# Editing a minibinder against a glyoxalase loop

A glutamate stands in the middle of an otherwise uncharged stretch of loop on our target, a glyoxalase from Gammaproteobacteria. Valine, isoleucine and threonine come before it, glycine and proline after, and a 65-residue minibinder is modelled against them. All structures and outcomes here are computed, and experiments might tell a different story.

Target: MIEINGIAHLGIRIANFDRSIGFYRSLGFELTRDDPAEGVVVLSHPSGVVLNLLDSATSDNGNRNILMDEEQLYPGLTHIALQVADIVTAQREITALGLVITEGPVRFGDGSVSIFFRDPDRNVIELTQPQDNTI

Starting binder: MTEEEVIEYLKEKGFDAEVDEEDKVFIITRTDEDGDIYQANVLSSKIEKFLKENPDRHLELIKIN

In silico complex, binder last:
């Protein structure tokens, strides 16, 4: 049995390093590695979330998400979900940054409440407050 | 339905609505008698399904203030 001990990082192919670094820094990420030879920038959040920004894109596809901006619903990785303690505060902060909440707040069947928005390459980001499991 | 028709429909159901044209999102709000604000944002591509799933105007908006 393969023992997986967690998520090491998420890889994101991007069109513009400065734009994406600025965006994720506004969410609390910080640049922890810049490797021009490998074409990667590593952004780390104090929570332990790690993003690898990759410069291997040959086209920005007209700034459209090749999965989520299609009319047809194809299978694929649709979004990244980042956990927050307080969704109302998160929504206020996202709005104050000038970002558009594309869906939510929405309560799911497991009691979690989420909001969704887009990064500069239109990748979908979810912020989710899990249900408080009180007895 | 057009964006204007959706806005009028929601207004008739007691909600305020506006559209962000750049991201194609409906911003749906309601303020209750105590001044509490409830909101849900819905992609324009999902708005008709969203409205059909709540035909009796019981939209689940979440308090944001």

At the start, the binder's third strand runs along this loop, with N41 hydrogen-bonded to the backbone of target I101 and G104. Binder K46 forms a salt bridge with the glutamate, target E103. Each step edits the baseline, the best design so far, and is compared with it.

## 1. Does I62V/K63Y cost us any predicted binding?

Prediction: Yes, binding is lost. In the binder's tail, I62 rests on target P105 and V106, while K63 grazes target V88. With a shorter side chain at 62 and an aromatic at 63, the model finds no reliable pose. Either edit could be responsible.

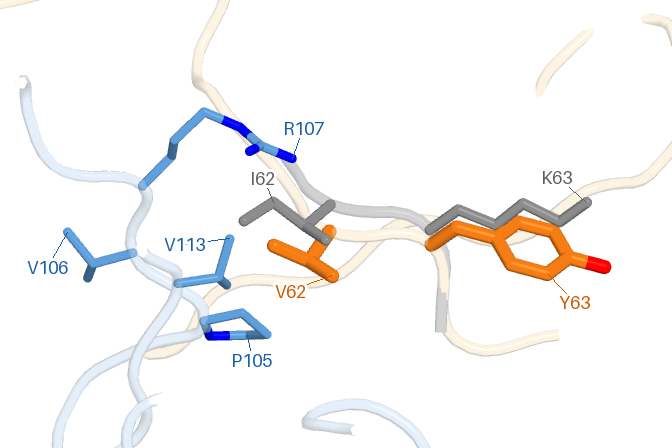
I62V/K63Y near target P105, V106, R107 and V113, with old side chains in gray, new ones in orange and target residues in blue. In every panel, a dashed line is a polar contact in that particular model; the description keeps to bonds found in a majority of the models.

## 2. Up, down, or flat: predicted binding after Q39F?

Prediction: Down. Q39, on the binder's third strand, only brushes target Q91 and P105. Phenylalanine leaves the placement uncertain, perhaps because a rigid ring fits this margin less easily than a flexible amide.

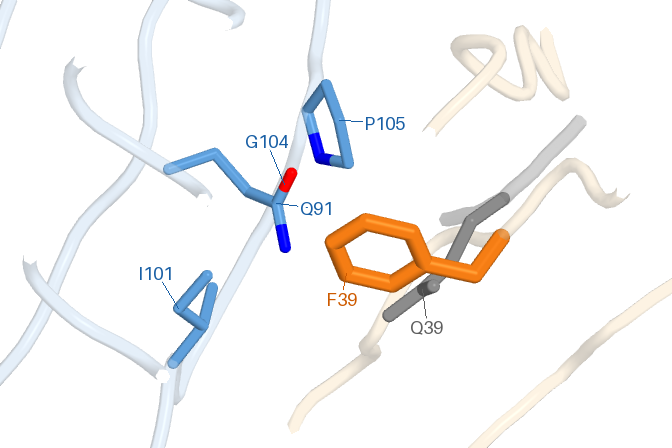
Q39F with target Q91, I101, G104 and P105.

## 3. Would V25S be considered an affinity-maturing change?

Prediction: No, it erodes affinity sharply. V25, on the binder's second strand, leans on target T102. Serine offers less nonpolar surface and is less suited to a strand, and either could explain why no dependable pose remains.

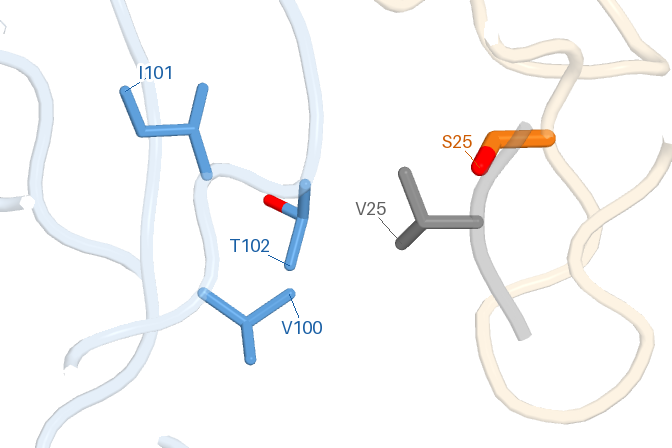
V25S with target V100, I101 and T102.

## 4. Would R57P help or hurt the predicted interaction?

Prediction: Help. Neither arginine nor proline at this binder loop position keeps a steady hold on the target, but binder Q39 now settles against target P105. Proline may act indirectly by stiffening the loop. R57P joins the baseline.

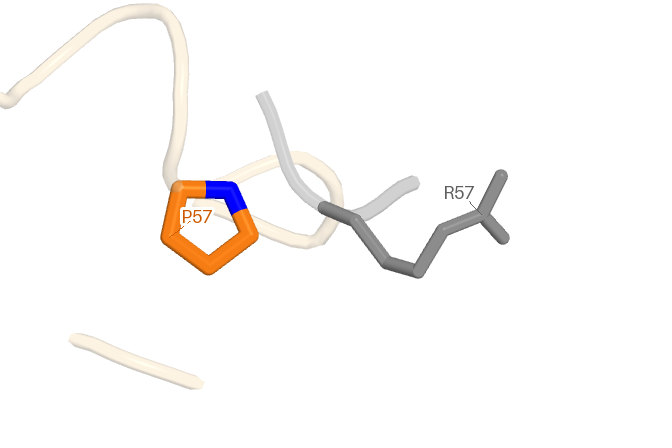
R57P, with the old binder laid onto the new pose and no target residue near enough to draw.

## 5. Does K46M cost us any predicted binding?

Prediction: Yes, a great deal. K46 reaches from a binder loop to pair with target E103. Methionine has a similar length but no charge, so it cannot make that salt bridge, and the complex becomes uncertain.

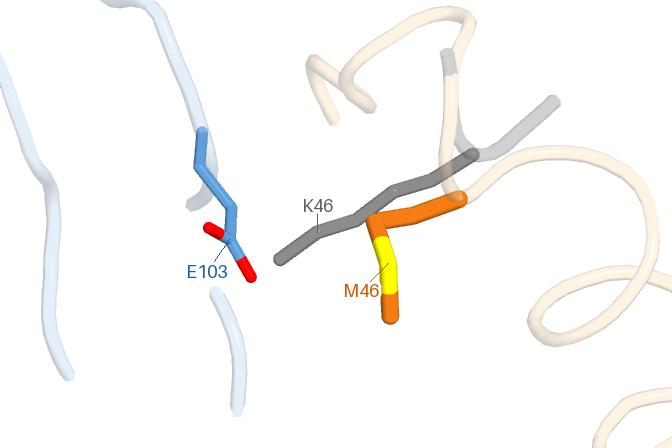
K46M beside target E103.

## 6. Up, down, or flat: predicted binding after K46R/I64T?

Prediction: Far down, with no trustworthy pose. Arginine keeps the charge that binder K46 offers target E103, but in a broader group. Threonine makes binder I64, which lies on target P105, smaller and more polar. The two effects cannot be separated.

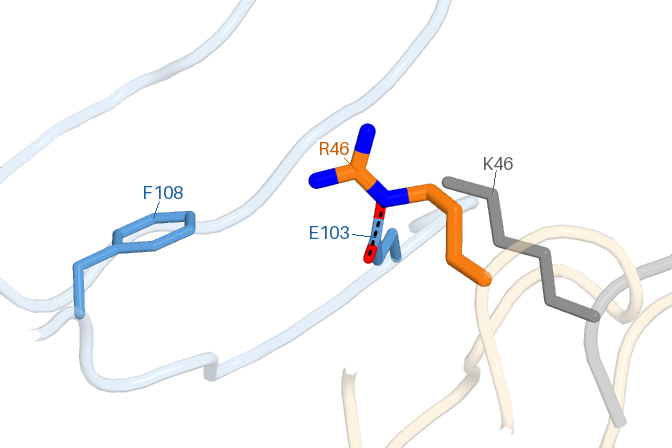
K46R with target E103 and F108.

## 7. Would L43I be considered an affinity-maturing change?

Prediction: No, affinity falls steeply. L43, on the binder's third strand, nestles against target T102 and E103. Isoleucine is the same size but branches closer to the backbone, and the model can no longer place the binder confidently. Shape seems to matter here.

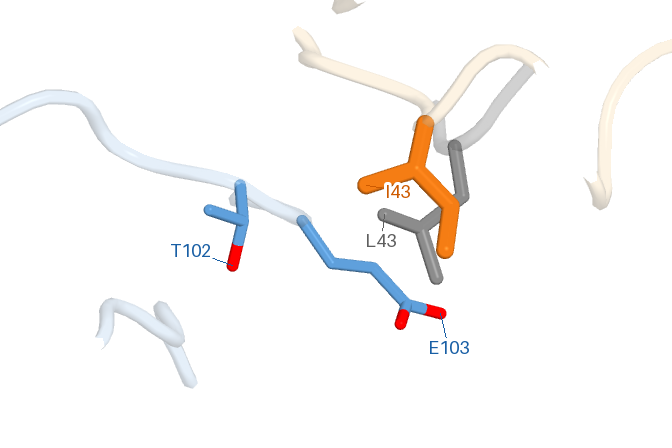
L43I beside target T102 and E103.

## 8. Would I62Y help or hurt the predicted interaction?

Prediction: Hurt, badly. Binder I62 now sits against target P105, V106 and R107. Tyrosine gives no convincing pose, possibly because its long, hydroxyl-tipped ring suits the patch less well than a compact aliphatic group.

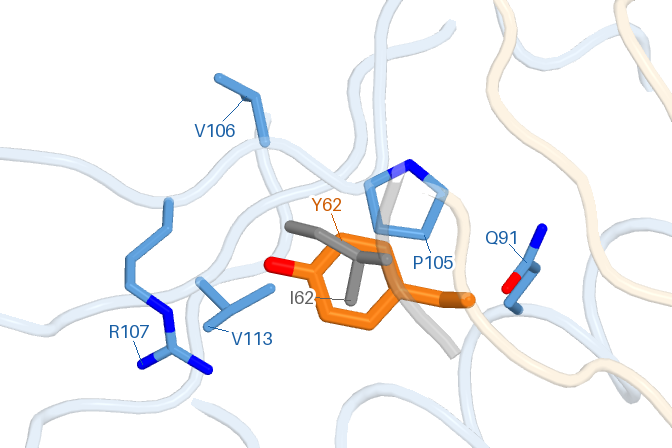
I62Y with target Q91, P105, V106, R107 and V113.

## 9. Does K46E cost us any predicted binding?

Prediction: Yes, heavily. Reversing the charge puts a binder carboxylate where lysine pairs with target E103. Attraction presumably turns to repulsion, and no settled pose emerges.

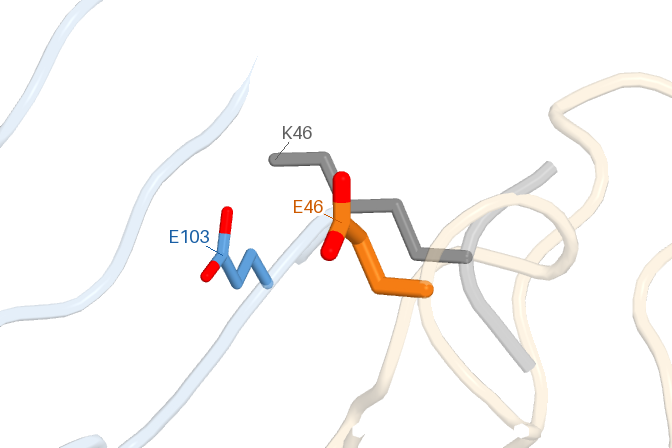
K46E beside target E103.

## 10. Up, down, or flat: predicted binding after A40L?

Prediction: Down. A40, on the binder's third strand, just skims target G104 and P105. Leucine presses on both, and binder I64 gains a backbone hydrogen bond to target R92. However, binder Q39 leaves target P105 and binder N41 leaves target E103. The added bulk seems to displace its neighbours.

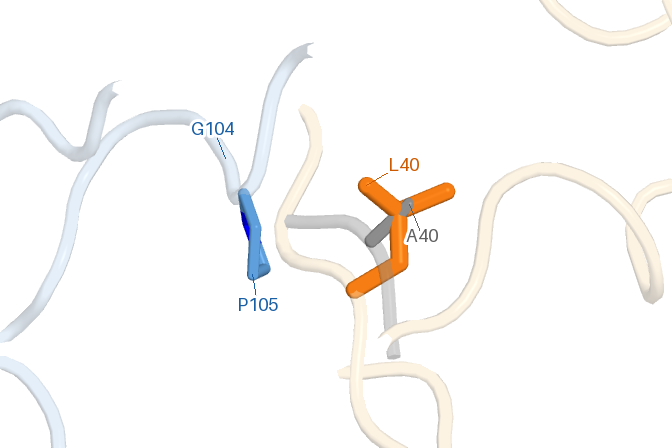
A40L against target G104 and P105.

## 11. Would A40V/I62F be considered an affinity-maturing change?

Prediction: No, it erodes affinity. Binder V40 meets target G104 more fully than alanine does, while binder F62 keeps target P105 and R107 and trades V106 for V113. Binder Q39 and N41 lose the same contacts as in step 10, which hints at bulk at position 40, though F62 may share the blame.

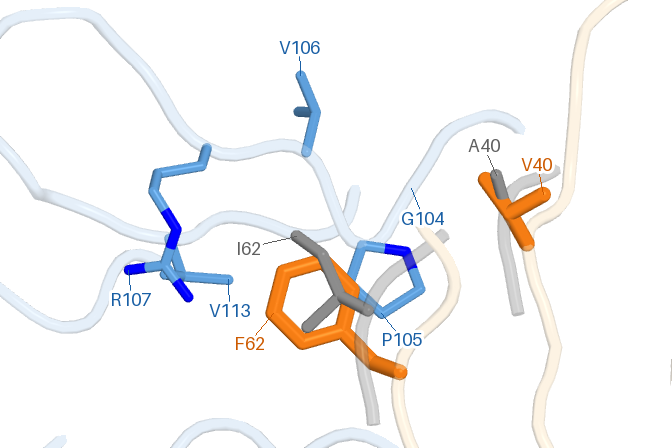
A40V/I62F with target G104, P105, V106, R107 and V113.

## 12. Would V25S help or hurt the predicted interaction, with P57 in place?

Prediction: Hurt, and by a lot. As in step 3, replacing the binder valine that rests on target T102 leaves no credible pose. The proline does not compensate.

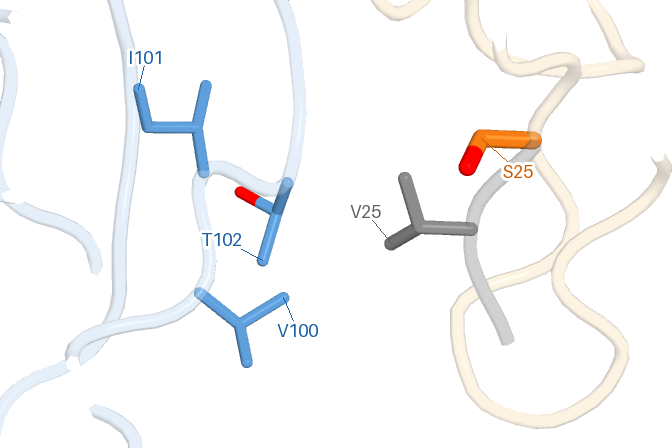
V25S near target V100, I101 and T102.

## 13. Does I62M/N65F cost us any predicted binding?

Prediction: Yes, a large amount. Methionine replaces the branched binder side chain on target P105, V106 and R107 with a flexible one. Phenylalanine enlarges the binder's last residue, which only grazes target V88. The pose becomes unreliable, and we cannot say which edit is the cause.

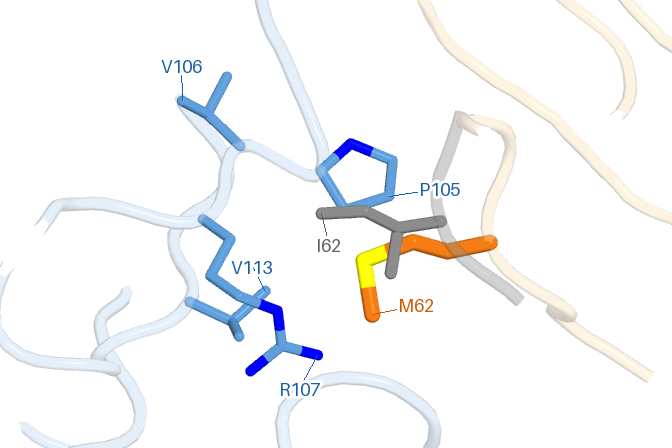
I62M with target P105, V106, R107 and V113.

## 14. Up, down, or flat: predicted binding after K46Y?

Prediction: Sharply down. Tyrosine can donate a hydrogen bond, but it cannot replace the binder's salt bridge to target E103, and the placement is again doubtful. Together with methionine and glutamate, it suggests that this baseline depends on lysine's charge.

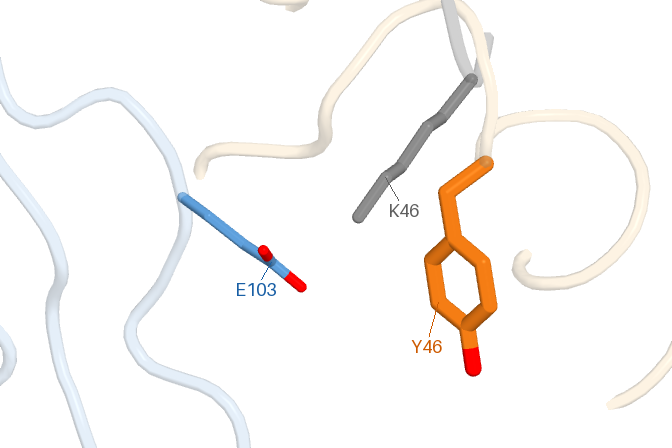
K46Y beside target E103.

## 15. Would E60V be considered an affinity-maturing change?

Prediction: Yes, it matures affinity. This binder loop position has no lasting target contact before or after, so contacts do not explain the gain. Removing a negative charge or favoring an extended backbone might contribute. E60V joins the baseline.

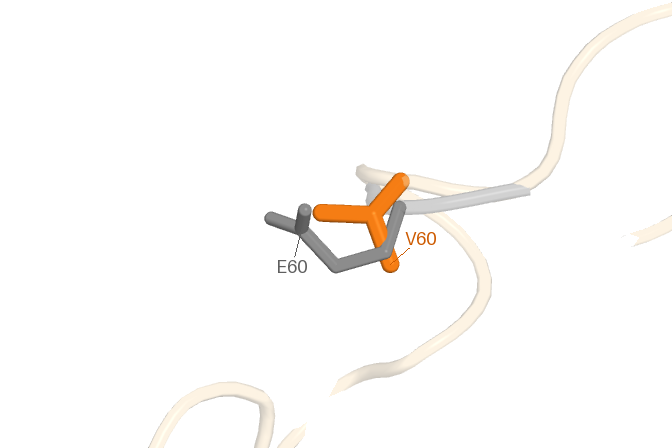
E60V, with no target residue near enough to draw.

## 16. Would V42F help or hurt the predicted interaction?

Prediction: Hurt, severely. On the binder's third strand, valine and phenylalanine alike make only glancing contact with target T102. Binder L43 even gains a backbone hydrogen bond with that threonine, so the contacts leave the drop unexplained. The ring may be adding bulk without finding a surface to rest on.

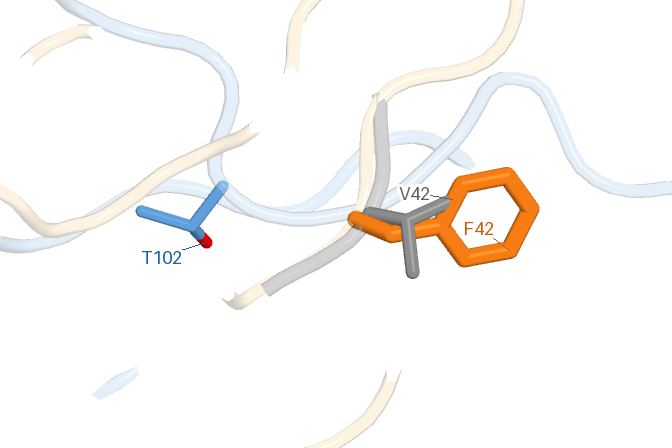
V42F near target T102.

## 17. Does N41Q/V42F cost us any predicted binding?

Prediction: No, it gains a great deal. Binder Q41 keeps asparagine's hydrogen bonds to the backbone of target I101 and G104, and still rests on I101, but lets go of E103. Binder F42, no longer just grazing target T102, now lies against target E103 and V106.

The surroundings shift too. Binder A40 closes on target G104, L43 pairs backbones with target T102, and K46 hydrogen-bonds to the backbone of target M68. Binder D20 and V25 lose their packing on target V100 and T102, respectively, and binder D23 gives up its salt bridge to target R122.

Since V42F alone is predicted to hurt, glutamine makes the difference in this background. Its extra methylene may let the strand shift enough to seat the ring, though N41Q is never tried alone. Both edits join the baseline.

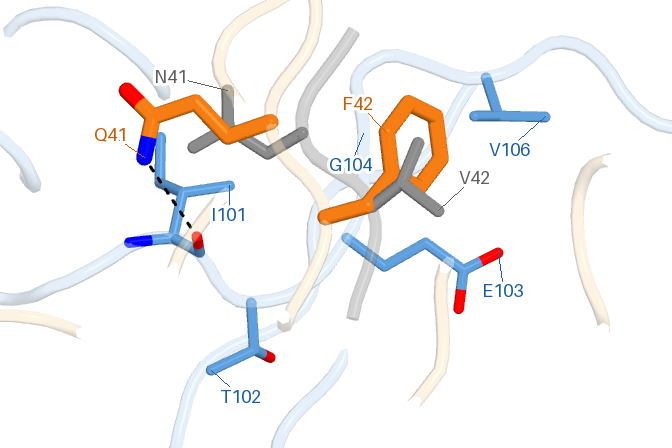
N41Q/V42F with target I101, T102, E103, G104 and V106.

## 18. Up, down, or flat: predicted binding after D23L/I62V?

Prediction: Far down. D23, in a binder loop, touches target V100, while binder I62 now covers target P105, R107 and V113. Removing the charge from one and trimming the other leaves no firm pose. I62V also features in the loss at step 1, but neither step isolates it.

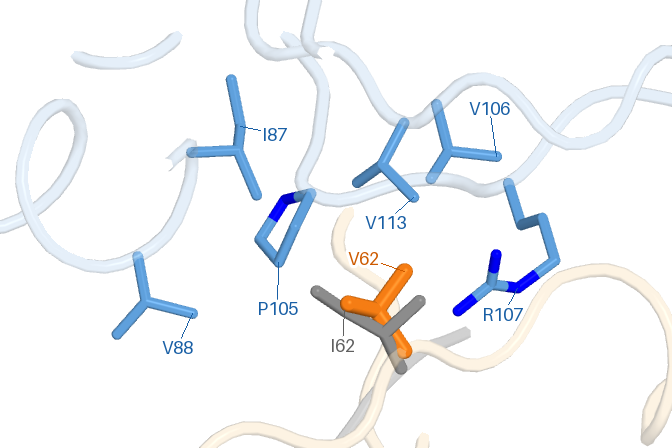
I62V with target I87, V88, P105, V106, R107 and V113.

## 19. Would A40L be considered an affinity-maturing change on this baseline?

Prediction: No, affinity drops steeply. Leucine contacts target G104 just as alanine does, but binder F42 comes away from target V106. As in step 10, a larger side chain here appears to cost a neighbour its contact.

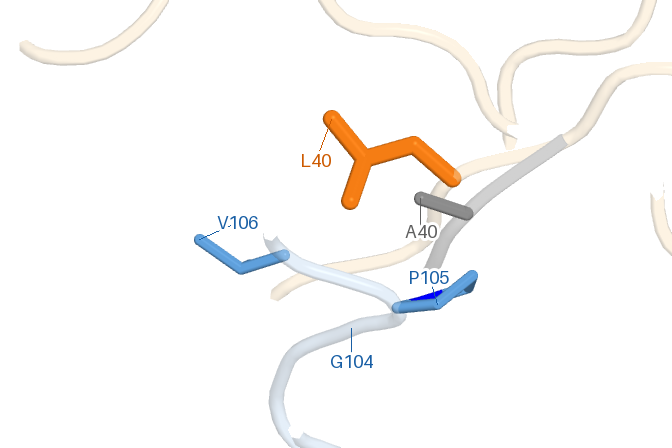
A40L with target G104, P105 and V106.

## What this target wants

The best design carries N41Q/V42F/R57P/E60V. It has a confidently modelled interface and is predicted to bind far better than the start.

Final binder: MTEEEVIEYLKEKGFDAEVDEEDKVFIITRTDEDGDIYQAQFLSSKIEKFLKENPDPHLVLIKIN

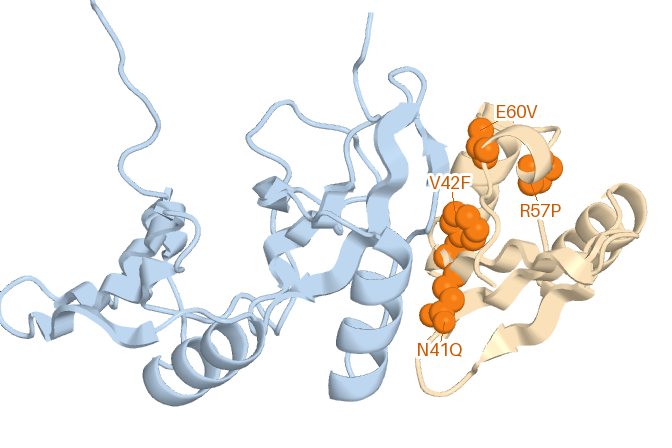
The whole final complex, with the target in pale blue, the binder in pale orange and the side chains that differ from the start as orange spheres.

The predictions favor a binder strand laid closely along target I101 to G104, held by backbone hydrogen bonds from binder Q41 and L43. That strand does best with a small alanine at 40, leucine at 43, and glutamine at 41 together with phenylalanine at 42.

Beyond the strand, the models favor nonpolar cover. Binder F42, F50 and V60 gather on target V106, and I62 lies across target P105, R107 and V113. In the final complex, binder V60 also pairs backbones with target R107, and I64 makes a backbone hydrogen bond to target R92. Proline is preferred to arginine at binder position 57, apparently for indirect reasons.

Lysine remains the favored choice at binder position 46, although its replacements are all tested while it pairs with target E103. In the final model it bonds to the backbone of target M68 and sits near the like charge of target R118.

The predictions argue against bulk at binder position 40, isoleucine at 43, phenylalanine at 39, and phenylalanine at 42 beside the original asparagine. Serine at 25 is disfavored, at least while valine there touches target T102. Isoleucine is the safest choice at 62, though only tyrosine is tested there on its own.